Designing a minibinder against a bacterial VOC domain protein

The surface that the binder covers on this bacterial VOC domain-containing protein is a patch of strands and neighbouring loops, rich in aromatic and other nonpolar side chains, with some polar groups among them. The binder is a helical protein of 63 residues.

Target: MQIKFSSITVIDQEQALQFYTRQLGFTKMADIPMGPYRWLTVISPEGVEGTELVLEPLGFPPSAAYQKALFDAGIPATAFITKDIQAEYKRLKEAGVVFRGEPVSMGPITAVLFEDTCGNLINLVQPPM

Starting design: QDEDEKVEEVLEALEELAAMMKKGDRPPGAPELFNLMQTLFAEFSDDEVRRIIAKFNEMLEEQ

Every structure and every effect on binding described here is a computational prediction, not an experimental measurement. Each mutant is built on, and compared with, the best design so far, called the template. Mutations always refer to the binder.

Problem: What happens when M37Q and F41L are made together in helix 2?

Solution: The mutant is much less likely to bind, by the model. In the template, Met37 lies against the target's Met34 and Trp39, while Phe41 covers its Phe5, Ile32 and Trp39. A polar amide and a smaller leucine probably serve this oily patch poorly, though the mutant cannot be placed reliably.

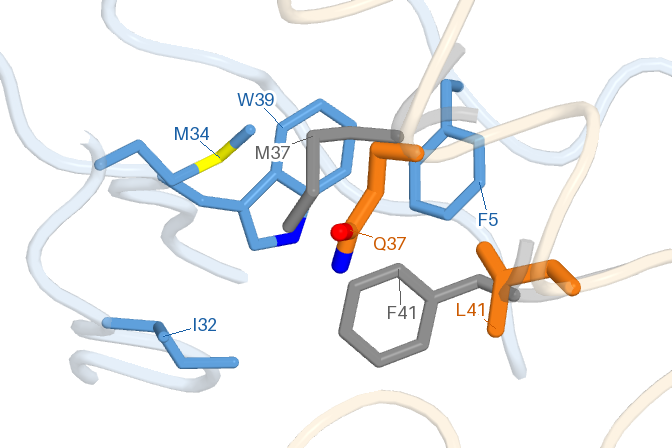
M37Q and F41L near the target's Phe5, Ile32, Met34 and Trp39, with old side chains gray, new ones orange and target residues blue. Each close-up shows one of several predicted models, with close polar atoms joined by dashes; the text goes by what most predictions agree on, which may be fewer bonds.

Problem: How does the template respond to F34L in helix 2 and R50K in helix 3?

Solution: Predicted binding becomes less likely, and the pose is uncertain. The binder's Phe34 reaches the target's Met34, Trp39, Val54, Glu56 and Pro57, a site that leucine may underfill. Arg50 rests on the target's Ile32, so its replacement could also contribute.

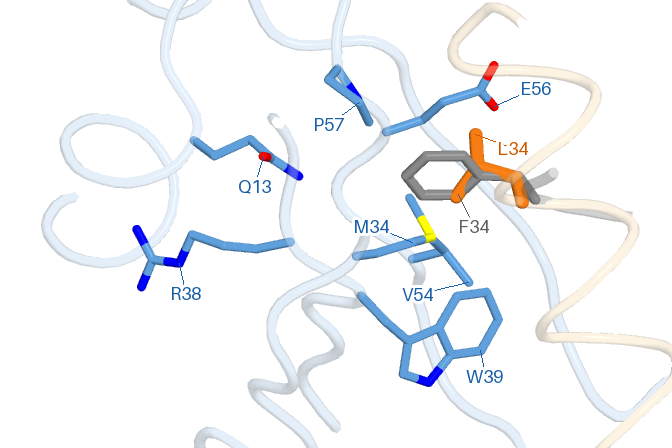
F34L with the target's Met34, Trp39, Val54, Glu56 and Pro57.

Problem: What follows from G29D and L33A, both in helix 2?

Solution: By the model, this mutant is less likely to bind. The template's Gly29 grazes the target's Tyr37, and Leu33 leans on its Met34. No dependable pose emerges, but adding charge beside a ring and trimming a nonpolar contact are both plausible costs.

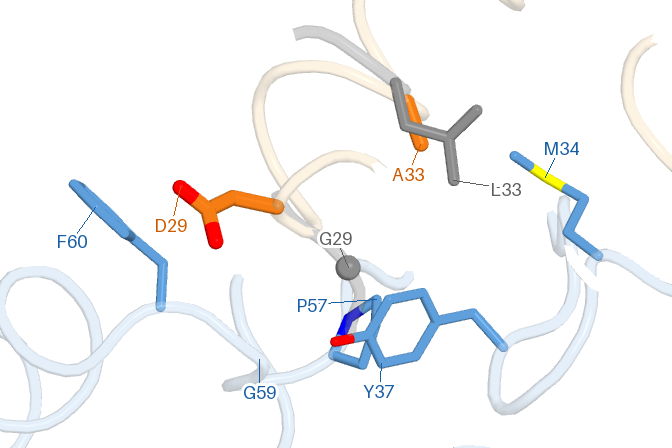
G29D and L33A near the target's Met34, Tyr37 and Phe60.

Problem: What is the effect of P31Y in helix 2 with R50V in helix 3?

Solution: The computed chance of binding falls. Tyr31 meets the target's Phe60 as proline does, and Val50 keeps arginine's contact with its Ile32. With the partners unchanged, the contacts do not explain the decline.

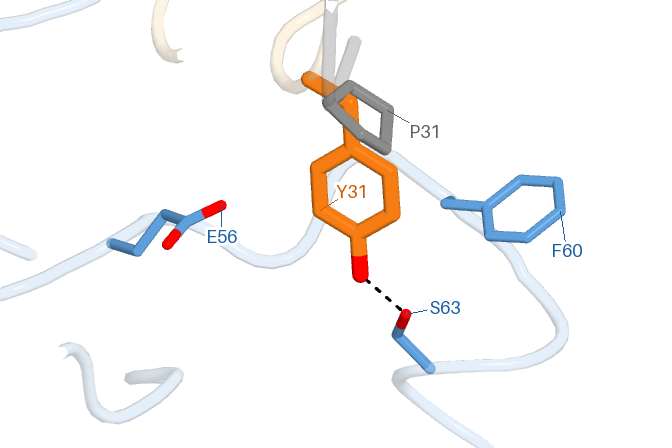
P31Y beside the target's Glu56, Phe60 and Ser63.

Problem: How do Q38W and F41Q, a turn apart in helix 2, affect the design?

Solution: The model rates it less likely to bind. Gln38 and Phe41 both lie on the target's Phe5 and Trp39. The new pose is unresolved, but tryptophan may crowd the first site, and glutamine may be too polar for the second.

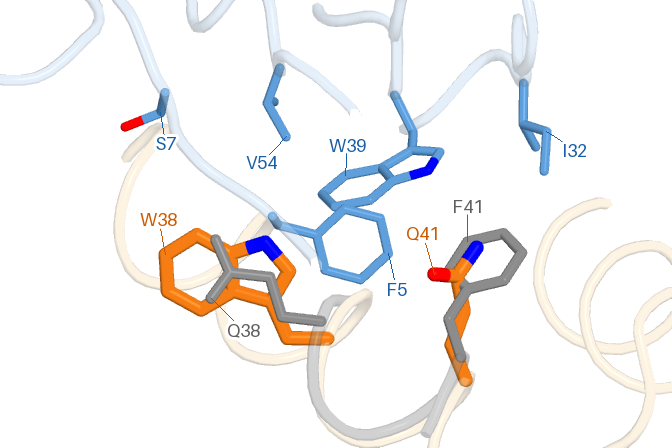
Q38W and F41Q among the target's Phe5, Ser7, Ile32 and Trp39.

Problem: What comes of M37Q and F41Y in helix 2, plus L60A in helix 3?

Solution: Binding is far less likely in the prediction, which finds no clear placement. Both helix 2 mutations bring polar groups toward the target's Trp39, where shedding water could be costly. The template's Leu60 only brushes the target's Gly35, though shortening it could affect the binder's fold.

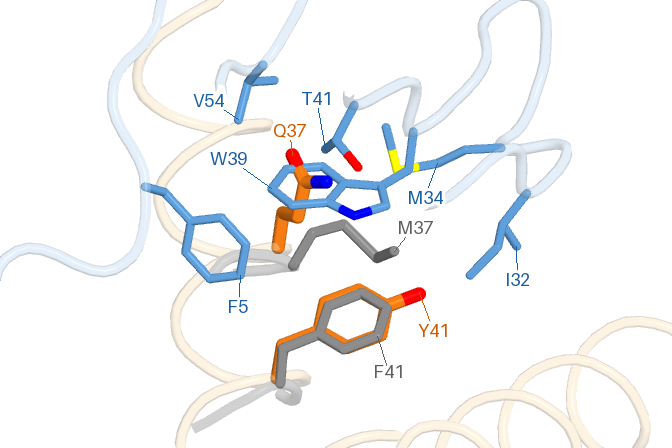
M37Q and F41Y, overlaid on the template's pose, near the target's Phe5, Ile32, Met34 and Trp39.

Problem: Where do L33K and F34L in helix 2, with N57A in helix 3, leave the design?

Solution: It is much less likely to bind, according to the model, and has no trustworthy pose. The template's Leu33 and Phe34 both touch the target's Met34, while Asn57 hydrogen-bonds to the backbone of its Pro33 and Gly35. Alanine's side chain cannot make those bonds, so packing and polar anchoring may both suffer.

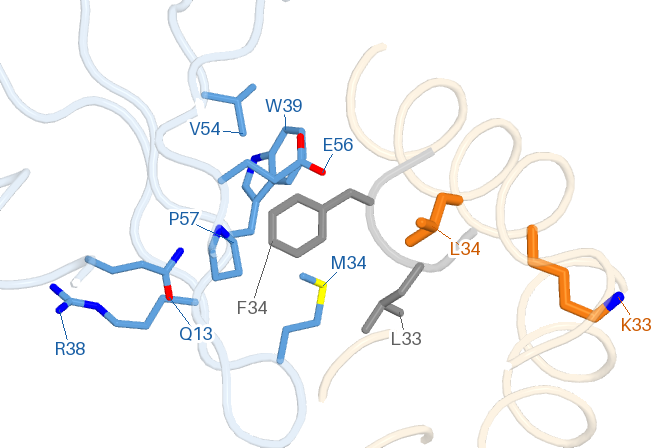
L33K and F34L, overlaid on the template's pose, with the target's Met34, Trp39 and Glu56.

Problem: What do P27G and P31K do at the start of helix 2?

Solution: The mutant is much more likely to bind, by the model, and becomes the template. Both prolines originally rest on the target's Phe60. Lys31 keeps that contact and adds a salt bridge to the target's Glu56. Gly27 only skims the target's loop from Gly59 to Pro61, while the binder's Pro28 gains contact with Phe60. The charge pair is an appealing explanation, although glycine's flexibility may share the credit.

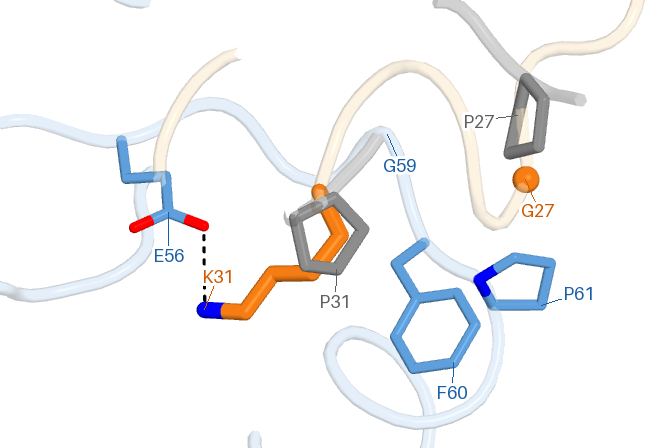
P27G and P31K by the target's Glu56, Gly59, Phe60 and Pro61.

Problem: How does this template take R26Q, G27H and F34L, all in helix 2?

Solution: Its modelled likelihood of binding drops sharply. Leu34 retains the target's Met34, Trp39 and Glu56 but loses Tyr37, Arg38, Val54 and Pro57, suggesting that the ring's reach matters. Binder positions 26 and 27 give up their light touch on the target's Phe60 loop, and the binder's Met21, Pro28 and Ile53 each lose a contact too.

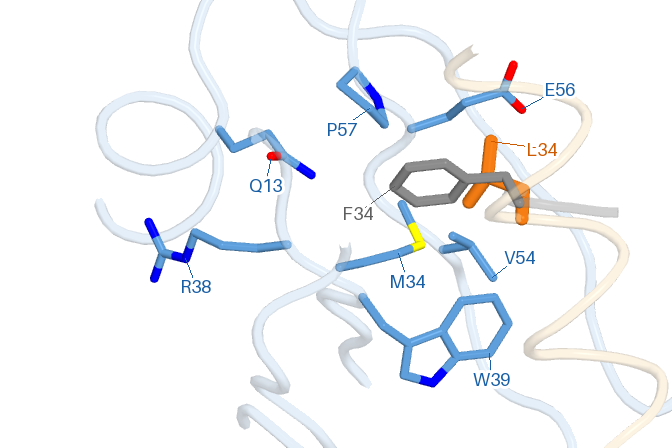
F34L with the target's Met34, Arg38, Trp39, Val54, Glu56 and Pro57.

Problem: What results from R26E and M37A in helix 2?

Solution: The prediction is a design less likely to bind. Ala37 still touches the target's Met34 and Trp39, but presumably covers less of them than methionine. Glu26 lacks arginine's faint contact with the target's Gly59 and Phe60, and the binder's Met21 leaves the target's Pro36.

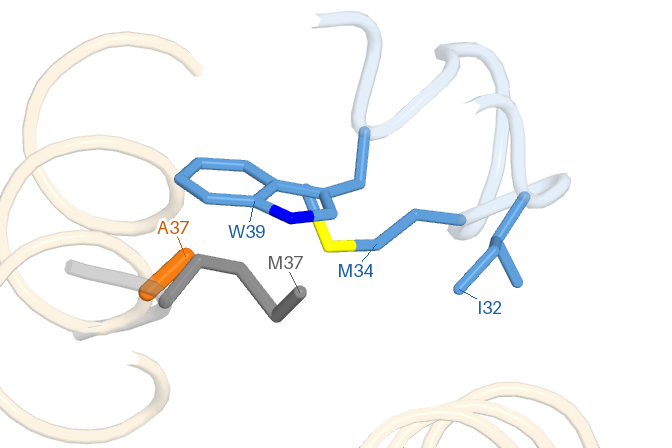
M37A near the target's Ile32, Met34 and Trp39.

Problem: What about P28Y and Q38R in helix 2, with E61A in helix 3?

Solution: This mutant is more likely to bind, by the model, and takes over as the template. Arg38 preserves glutamine's packing on the target's Phe5 and Trp39, adding a hydrogen bond to Ser7 and a salt bridge to Glu56. Tyr28 stays on the target's Phe60, and position 61 has no lasting contact before or after. Arginine's new bonds probably help, though its effect is not isolated.

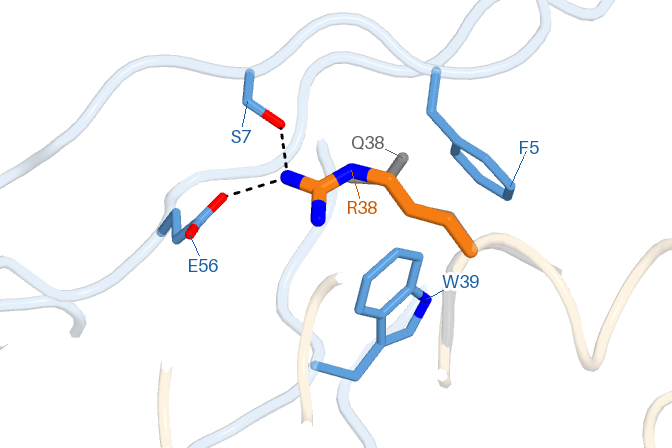
Q38R with the target's Phe5, Ser7, Trp39 and Glu56.

Problem: How does the design fare with Y28V in helix 2, and I53M and E58R in helix 3?

Solution: It is about as likely to bind as the template, by the model, so the template stays. Val28 still meets the target's Phe60, Met53 keeps isoleucine's contacts with its Ile32 and Met34, and position 58 remains off the interface. The two contact sites seem to accept different nonpolar shapes.

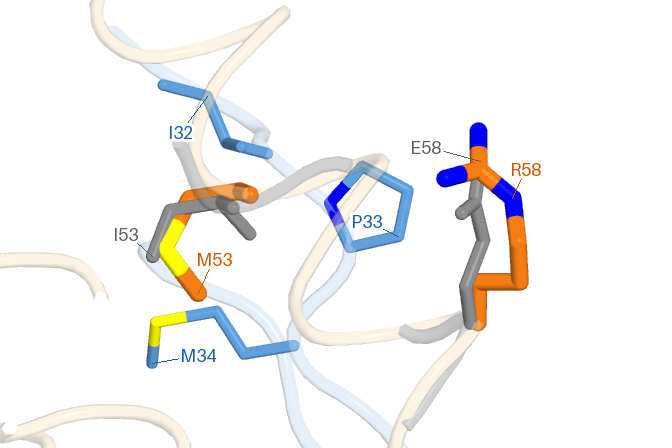
I53M and E58R, shown with the target's Ile32, Pro33 and Met34.

Problem: What if F41M in helix 2 accompanies I53M?

Solution: The predicted chance of binding hardly moves, and neither mutation is kept. Met41 holds the target's Phe5 and Trp39 and also reaches Ile32, while Met53 keeps the same partners. The binder's Arg50 gains a hydrogen bond to the target's Asp31 backbone, but Asn57 loses its bond to the target's Pro33.

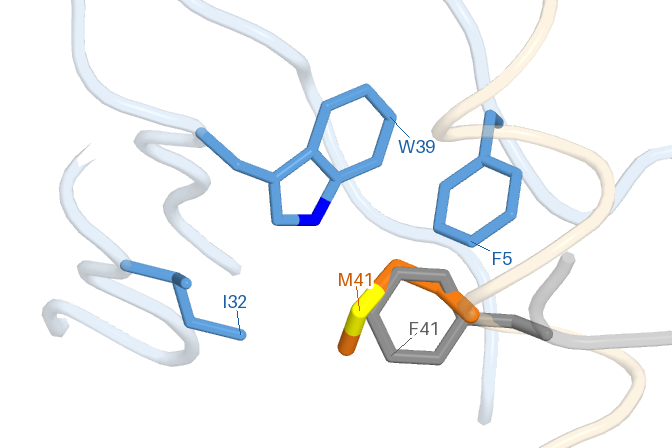
F41M beside the target's Phe5, Ile32 and Trp39.

Problem: And if F41M is paired with the loop mutation D25E?

Solution: The model finds binding about equally likely, leaving the template unchanged. Neither acid at position 25 contacts the target consistently. Met41 again spans the target's Phe5, Ile32 and Trp39, suggesting that a flexible nonpolar chain can replace the ring here.

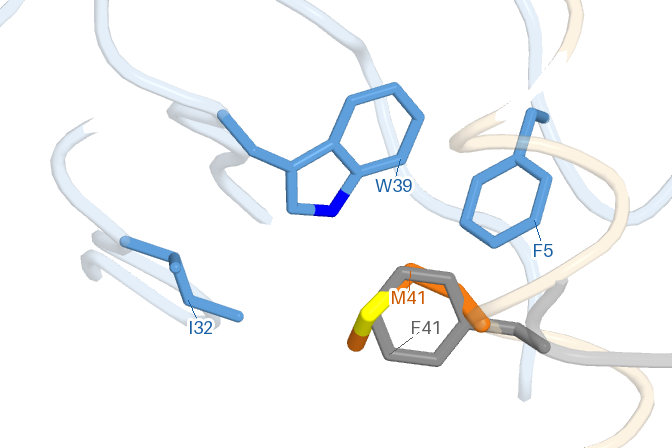
F41M with the target's Phe5, Ile32 and Trp39.

Problem: What is the outcome of F34L and F41Y in helix 2, with I53V in helix 3?

Solution: By the model, binding becomes far less likely. Leu34 loses the target's Tyr37 and Val54, and the binder's Met21 also leaves Tyr37, whereas Tyr41 and Val53 keep their predecessors' partners. Every mutant carrying F34L does worse, which implicates it, although it never appears alone.

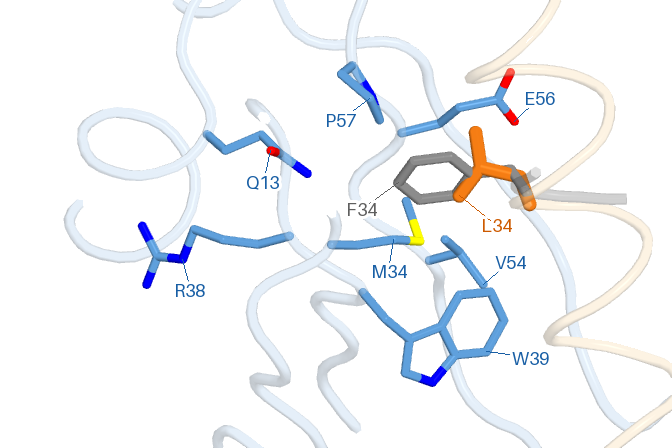
F34L among the target's Met34, Trp39, Val54, Glu56 and Pro57.

Problem: How do R26K and R38L in helix 2 combine with F56D in helix 3?

Solution: The mutant is predicted to be much less likely to bind, and its position is uncertain. Leucine cannot reproduce Arg38's bonds to the target's Ser7 and Glu56, and aspartate puts a charge where Phe56 lies against the target's Met34. Arg26 only grazes the target's Pro36 and Tyr37, so its replacement probably matters less.

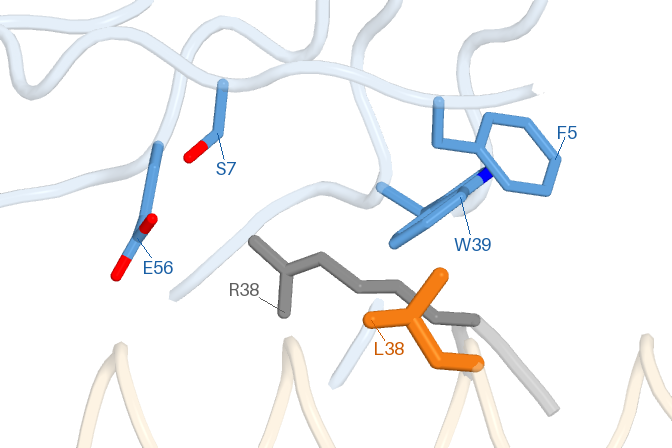
R38L near the target's Phe5, Ser7, Trp39 and Glu56.

The best design carries P27G, P28Y, P31K, Q38R and E61A. By the model, it is far more likely to bind than the starting design, and its interface is predicted with confidence.

Final design: QDEDEKVEEVLEALEELAAMMKKGDRGYGAKELFNLMRTLFAEFSDDEVRRIIAKFNEMLAEQ

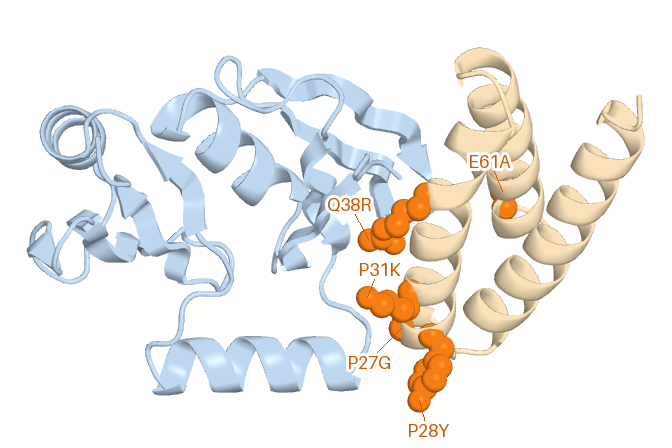
The final complex, with the target pale blue, the binder pale orange and side chains that differ from the start as orange spheres.

The predictions favor a nonpolar core over the target's Met34 and Trp39, built from the binder's Phe34, Met37 and either phenylalanine or methionine at 41. The binder's Leu33, Ile53 and Phe56 complete the cover of Met34, and Asn57 bonds to the neighbouring target backbone. The predictions also favor long, positive side chains that both pack and reach the target's Glu56: Lys31 alongside its Phe60, and Arg38 alongside its Phe5 and Ser7. Position 28 accepts tyrosine or valine, and 53 accepts methionine. Although the evidence comes from combined mutations, the predictions argue against shrinking binder positions 34 and 37, putting polar groups at 33, 37, 41 or 56, and giving up the polar bonds at 38 and 57.